# Mutations in a minibinder against a bacterial DinB-like protein

The site on this bacterial DinB-like domain-containing protein combines nonpolar helix surfaces and proline-rich loops with a cluster of histidines. A binder must cover the nonpolar groups without leaving buried polar groups short of hydrogen-bond partners. The structures and binding effects described here are computed, so they are plausible estimates rather than measurements.

Target sequence: MPVYPNLFEAAEVDAAVQRLAALTPKTVPAWGSMSVATMLAHVNVAYEMVYDDKHPRPNALMRFVLKRIVKQKVVGPDPYPHNTPTAPVFRIKDTRDFHTERERLVAYLRRVQHDGQRAFEGRESLSFGPLTAAEWNGLFSKHLDHHLRQFGV

Starting 64-residue minibinder: MEEVLREFLEDLRASAGDPTIRRALEAVYAIFLARRAAGAPDEELEELLRAGMYWGRLYAAFSQ

Backbone model:
């Protein structure tokens, strides 16, 4: 069973930050076609959905679907698959700066840890309604670990 | 309406390779049909289809 870091623990955030520090603007992915800068911007979206009001809120019917069908694939222990679907893909299309996006992600990780489990327990998520702190960690940590592994760190 | 529905059905067809995305889009489509049969206005129906496409595409991007 995969074990993901607990991003509410300072030592585990420090370890995640060290993994990020091993990336360079030239690091290539083990799968997929994203540049490392695009991947970092992509990972940052998860934190933007918590700390930034710019993402659309799904209506009640869509939240029902997301909660019933998608939630456990996102917050649960099973890793994301590596396969790219043939579906149209909503991608980050603009050029992103590697150093800026890495600094943003480090700042988000520090903020999540500083805010702590208590701030996240029962906190409303954009997609799935209230989540436990453990579910929040699953959402953040599994996604982060997936993309760090994608880039060999 | 017809353009939004066509675009949604393209996303659904293309999601065959990801069971989570496909099941989510199929559920949205089933709800769409039920709401349309109940006489829901076109604006509500389009909002539902666009939300499904947005979240399906976002999840697909996350799992790259």
């Amino acid at each position: 069973m995969p074990v993901y870091p607990n991003l509410f623990e300072a030592a585990e955030v420090d370890a995640a930050v060290q993994r990020l520090a091993a990336l360079t603007p030239k690091t290539v992915p083990a799968w997929g076609s994203m540049s490392v800068a695009t991947m970092l911007a992509h990972v940052n979206v998860a934190y933007e959905m918590v700390y930034d009001d710019k993402h659309p809120r799904p209506n009640a019917l869509m939240r029902f679907v997301l909660k019933r069908i998608v939630k456990q694939k996102v917050v649960g222990p099973d890793p994301y698959p590596h396969n790219t679907p043939t579906a149209p893909v909503f991608r980050i299309k603009d050029t992103r700066d590697f150093h800026t996006e890495r600094e943003r992600l480090v700042a988000y990780l520090r903020r999540v840890q500083h805010d702590g489990q208590r701030a996240f327990e029962g906190r409303e998520s954009l997609s799935f309604g209230p989540l436990t702190a453990a579910e929040w960690n699953g959402l953040f940590s599994k996604h982060l670990d997936h993309h760090l592994r994608q880039f060999g760190v | 309406m017809e353009e939004v529905l066509r675009e949604f059905l393209e996303d659904l067809r293309a999601s065959a390779g990801d069971p989570t995305i496909r099941r989510a889009l199929e559920a949205v489509y089933a709800i769409f049909l039920a709401r349309r049969a109940a006489g829901a206005p076109d604006e509500e129906l389009e909002e539902l289809l666009r939300a499904g496409m947005y979240w399906g595409r976002l999840y697909a991007a996350f799992s790259q």

Each variant is made from the incumbent, the best design so far, and compared with it.

(1) Mutating R to Y at position 57 likely diminishes binding, according to the model. In the incumbent, this arginine in binder helix 3 rests against target F90. Tyrosine could in principle pair with that ring, but the variant has no reliable modelled placement, so the cause is unclear.

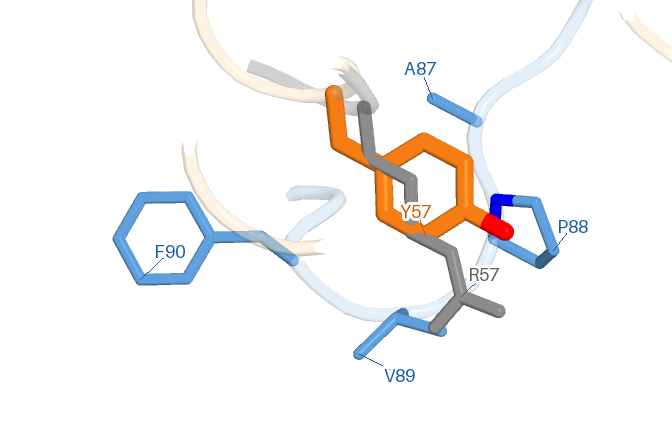
R to Y at binder position 57, with the old side chain gray, the new one orange, and target A87, P88, V89 and F90 blue. In every panel, a dashed line is a polar contact in that particular model; only those that persist from model to model count as bonds in the text.

(2) Mutating T to Y at position 20 and Y to L at position 54 is predicted to weaken binding. Binder T20, in helix 2, lies against target V70 and K73, while binder Y54, in helix 3, hydrogen-bonds to target H55 and touches P56. The new contacts are uncertain. Added bulk at 20 or loss of the ring at 54 could be responsible.

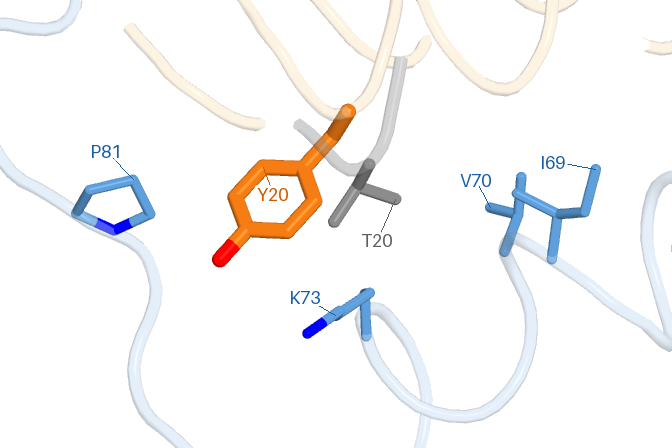
T to Y at binder position 20, with target I69, V70, K73 and P81.

(3) With R to Q at position 35 and Y to Q at position 59, the complex is expected to form about as readily. Binder R35 has no stable contact, and Q35 only grazes target L61. Binder Y59 meets target V70, V74 and Y80, of which glutamine retains V70. The backbone of binder F62 loses its hydrogen bond to target H147, but target K73 gains a salt bridge with binder D18 and a hydrogen bond with binder S63, perhaps compensating. Neither mutation is kept.

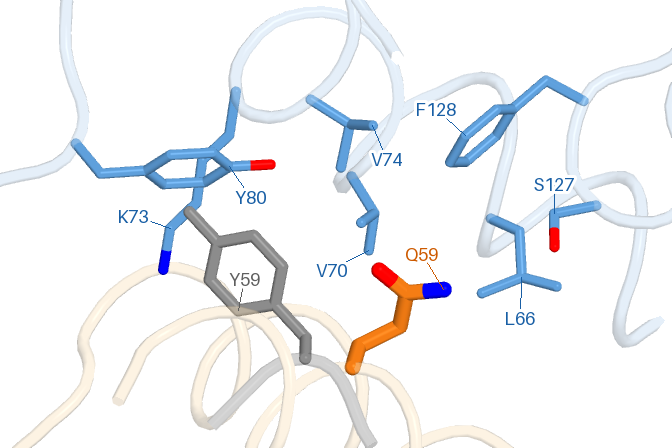
Y to Q at binder position 59, with target V70, K73, V74 and Y80.

(4) The model suggests that Y to R at position 59 reduces binding. The variant cannot be placed with confidence, but a charged group plausibly suits target V70, V74 and Y80 less well than the aromatic ring it replaces.

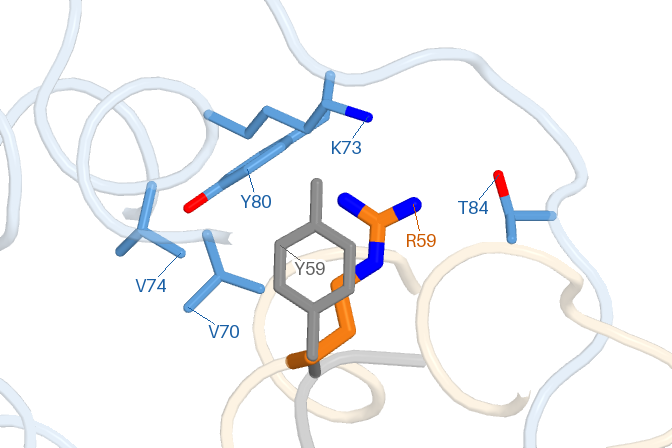
Y to R at binder position 59, with target V70, K73, V74 and Y80.

(5) Mutating E to F at position 47 weakens predicted binding. Binder E47, in helix 3, only brushes target N59, and no dependable arrangement emerges for phenylalanine. This polar edge may offer a large hydrophobic ring little to cover.

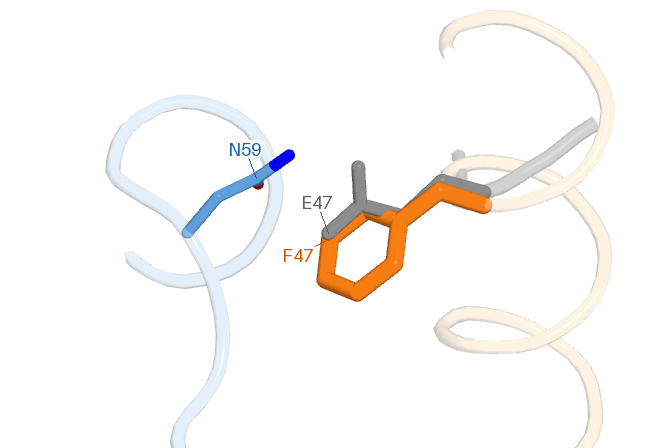
E to F at binder position 47, with target N59.

(6) Upon mutation of A to G at position 14 and Y to M at position 54, the modelled complex forms less readily. Binder A14, in helix 1, scarcely reaches target T86, whereas binder Y54 engages target H55 and P56. The variant's contacts are unresolved. Glycine may loosen the helix, and methionine lacks tyrosine's ring and hydroxyl, but their effects cannot be separated.

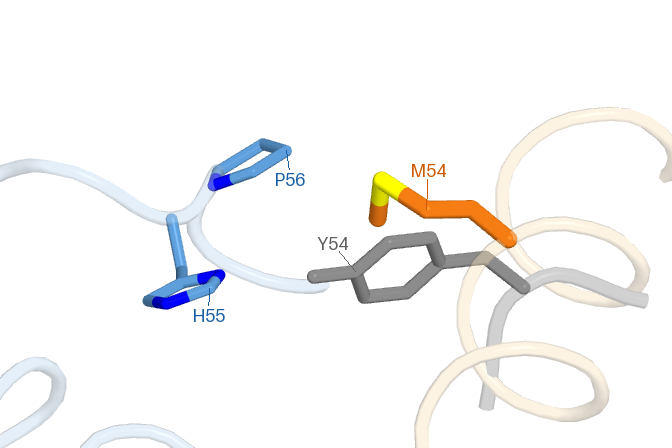
Y to M at binder position 54, with target H55 and P56.

(7) By the model's account, R to E at position 35 likely lessens binding. Binder R35, in helix 2, has no lasting target contact, and the variant has no well-defined placement. The mutation reverses a charge, but the contacts do not explain the result.

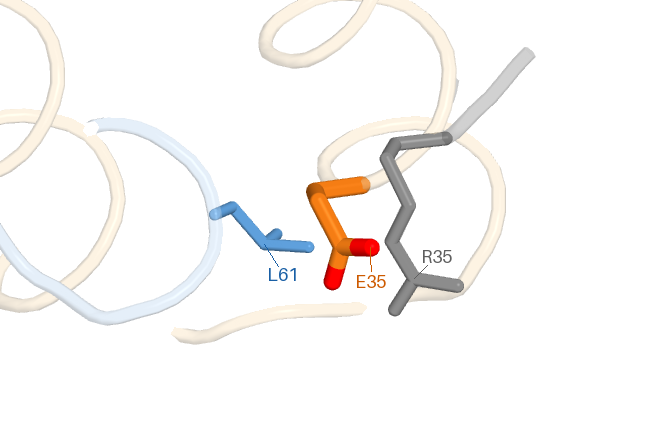
R to E at binder position 35, with target L61.

(8) Mutating T to I at position 20 leaves predicted binding essentially unchanged. Isoleucine, β-branched like threonine, touches the same target residues, V70 and K73. Binder W55 gains contact with target P56 and R57, while binder I31 and A51 part from target L61 and M62, and binder Y54 loses its hydrogen bond to target H55. The starting design remains the incumbent.

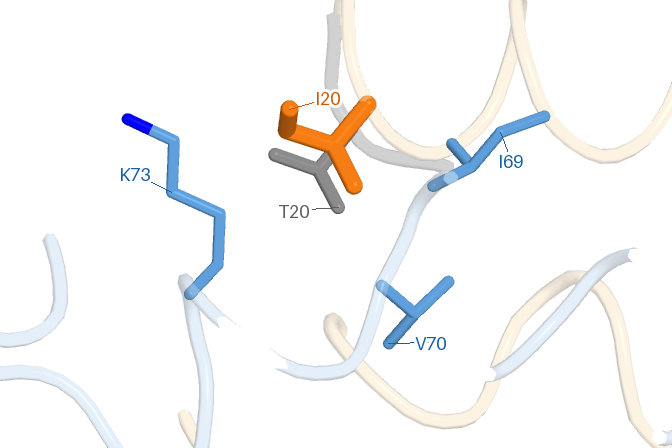
T to I at binder position 20, with target I69, V70 and K73.

(9) With T to Q at position 20, the complex is predicted to form far more readily. Glutamine gives up target V70, stays against K73 and hydrogen-bonds to the backbone of I69. Its flexible, amide-tipped side chain probably reaches a partner that threonine does not and that isoleucine cannot bond to. Binder D18 gains a salt bridge with target K73, and binder A14 and S15 meet target F90. Binder Y59 leaves target Y80, and binder F62 loses its backbone bond to target H143. This variant becomes the incumbent.

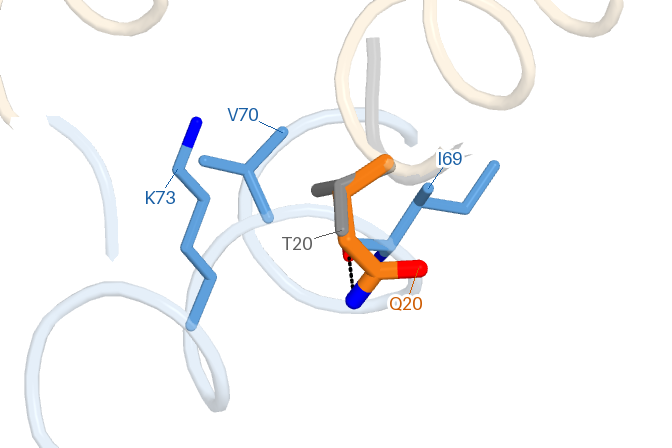
T to Q at binder position 20, with target I69, V70 and K73.

(10) The model indicates that L to N at position 58 greatly diminishes binding. Binder L58, in helix 3, sits against target V45 and M49. The variant yields no trustworthy geometry, but an amide would likely pay to shed water beside these nonpolar side chains.

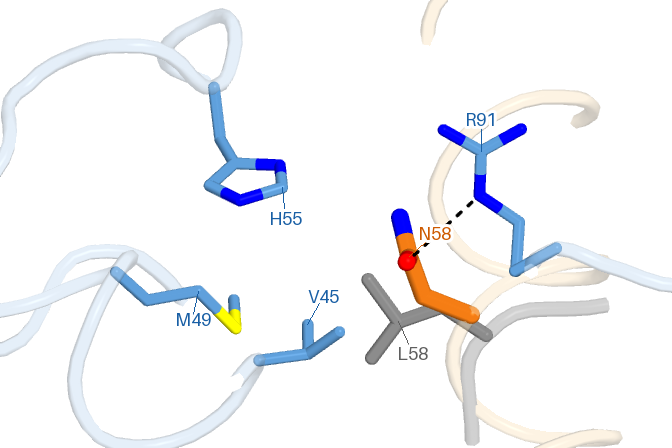
L to N at binder position 58, with target V45, M49, H55 and R91.

(11) Mutating A to I at position 24 and A to F at position 51 sharply weakens computed binding. Binder A24, in helix 2, touches target I69, and binder A51, in helix 3, touches target M62. Either larger side chain might crowd the interface, although their contacts cannot be established.

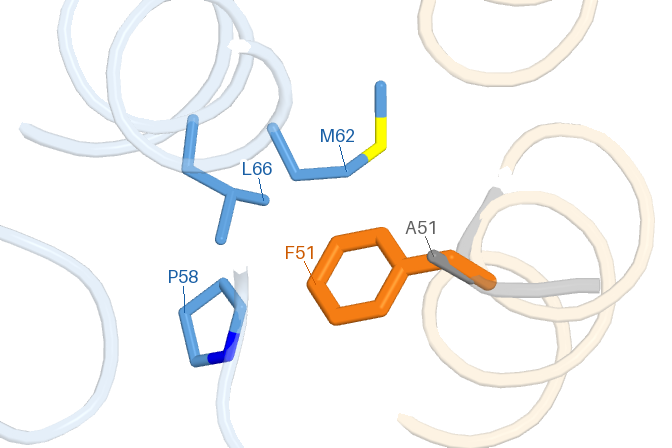
A to F at binder position 51, with target P58, M62 and L66.

(12) Upon mutation of A to R at position 51, the complex is expected to form less readily. Arginine still touches target M62, but binder W55 loses target P56 and binder A60 loses target F90. A long, charged side chain may shift helix 3 on this nonpolar surface.

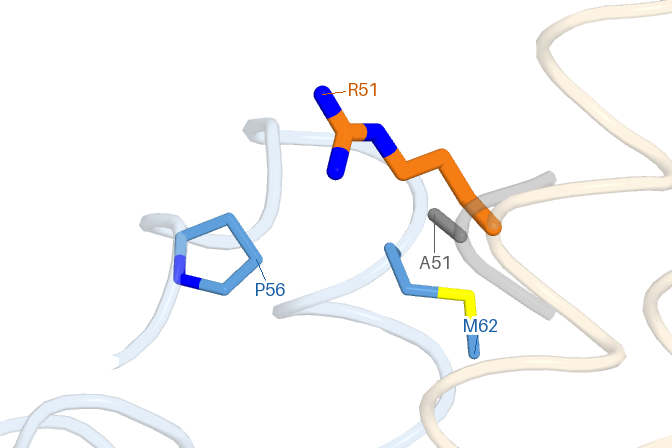
A to R at binder position 51, with target P56 and M62.

(13) According to the model, F to W at position 62 likely enhances binding. Binder F62, at the end of helix 3, contacts target H42, Y80 and H143, and its backbone bonds to H147. Tryptophan keeps Y80 and H143, extends to target A46, M49 and V74, and hydrogen-bonds to Y80, while its backbone bonds to H42, H143 and H147. The indole apparently fills the pocket better and supplies a donor that phenylalanine lacks. Binder S63 gains target H146, binder Q64 trades a hydrogen bond with target W31 for one with I92, and binder L58 loses target V45. The mutation is carried forward.

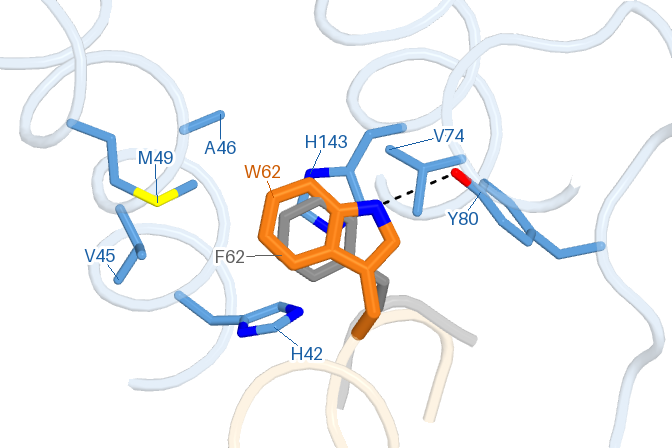
F to W at binder position 62, with target H42, A46, M49, V74, Y80 and H143.

(14) Mutating A to R at position 27 is predicted to weaken binding severely. Binder A27, in helix 2, lies against target V65, whereas arginine contacts target I69 instead. This hydrophobic face probably accommodates a methyl group better than a long, charged chain.

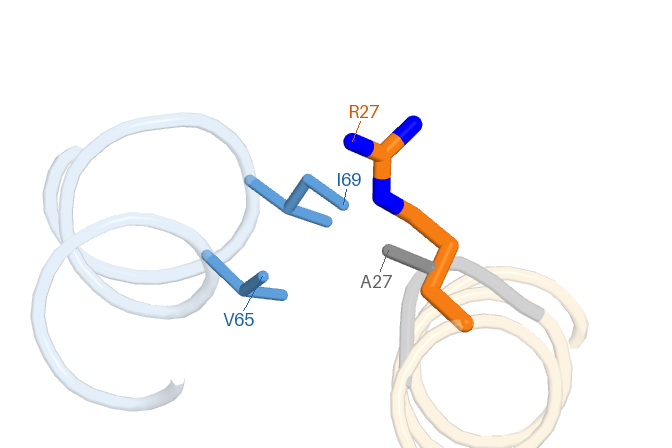
A to R at binder position 27, with target V65 and I69.

(15) With R to I at position 23 and Y to L at position 59, the modelled complex forms far less readily. Binder position 23 keeps its contact with target I69. In the incumbent, binder Y59 now meets target L66, V70, V74, S127 and F128 and hydrogen-bonds to S127; leucine retains only V70. Binder A24, W55 and W62 also lose contacts, although binder D18 gains target P85 and T86. Loss of the tyrosine seems the likelier cause, but the variant does not isolate it.

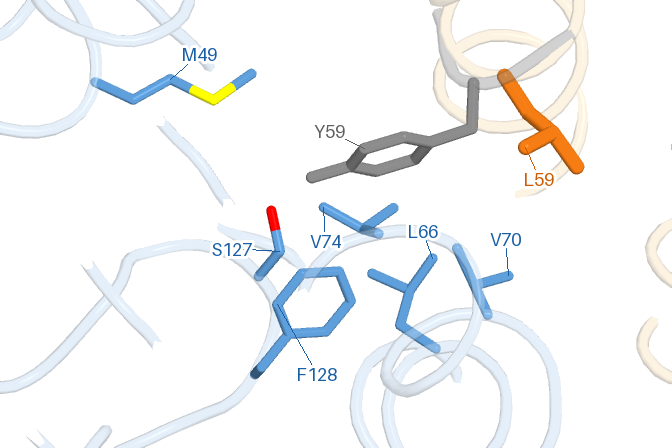
Y to L at binder position 59, with target L66, V70, V74, S127 and F128.

(16) The model suggests that A to V at position 24 with A to S at position 51 enhances binding. Valine adds target V65 to alanine's contact with I69, and serine stays against target M62. Binder D11 and A14 gain target P88 and binder D18 gains target P85, while binder A14 and S15 leave target F90 and binder W55 leaves target P56. Modest growth may fit where the bulkier pair in variant 11 does not, though neither mutation can be credited alone. Both are kept.

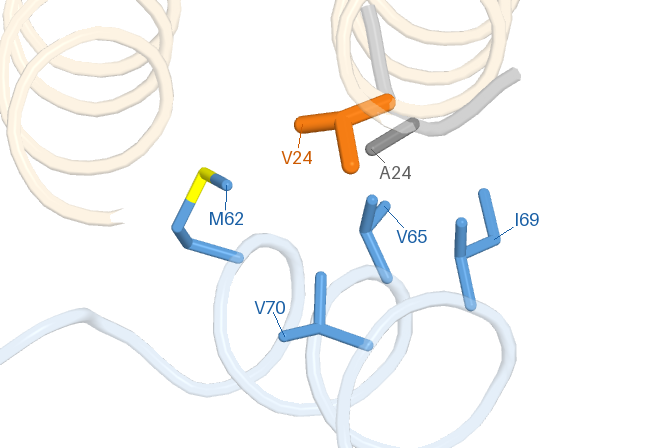
A to V at binder position 24, with target M62, V65, I69 and V70.

Variant 16 is the best design overall. It carries Q20, V24, S51 and W62, has a confidently modelled interface, and is predicted to bind far better than the starting design.

Final sequence: MEEVLREFLEDLRASAGDPQIRRVLEAVYAIFLARRAAGAPDEELEELLRSGMYWGRLYAAWSQ

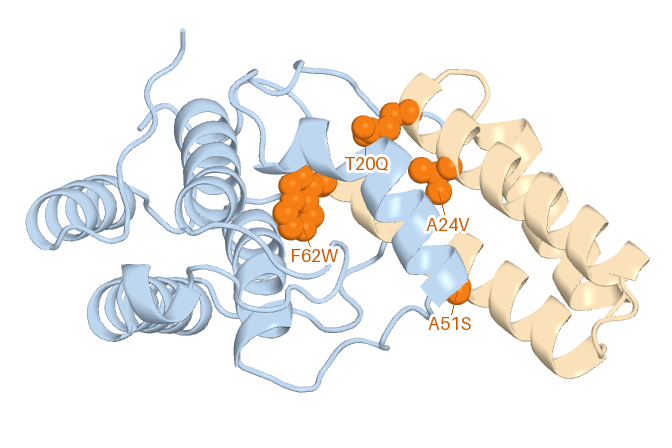
The final complex, with the target pale blue, the binder pale orange and the mutated side chains as orange spheres.

The predictions favor an aromatic core on binder helix 3. W55 covers the nonpolar target surface around M49, M62 and L66; binder Y59 lies against target V70 and V74 and bonds to S127; and binder W62 bonds to target Y80 while its backbone engages the histidine cluster. Alongside them, binder Y54, R57 and a nonpolar L58 appear worth retaining.

On binder helix 2, the predictions favor glutamine at 20, which reaches the target backbone, and compact nonpolar side chains at 24 and 27, facing target V65 and I69. Binder position 51 suits a small residue such as alanine or serine. The predictions argue against arginine at binder positions 27, 51 or 59, asparagine at 58 and bulk at 24 and 51 together, and even at the periphery they disfavor glutamate at 35 and phenylalanine at 47.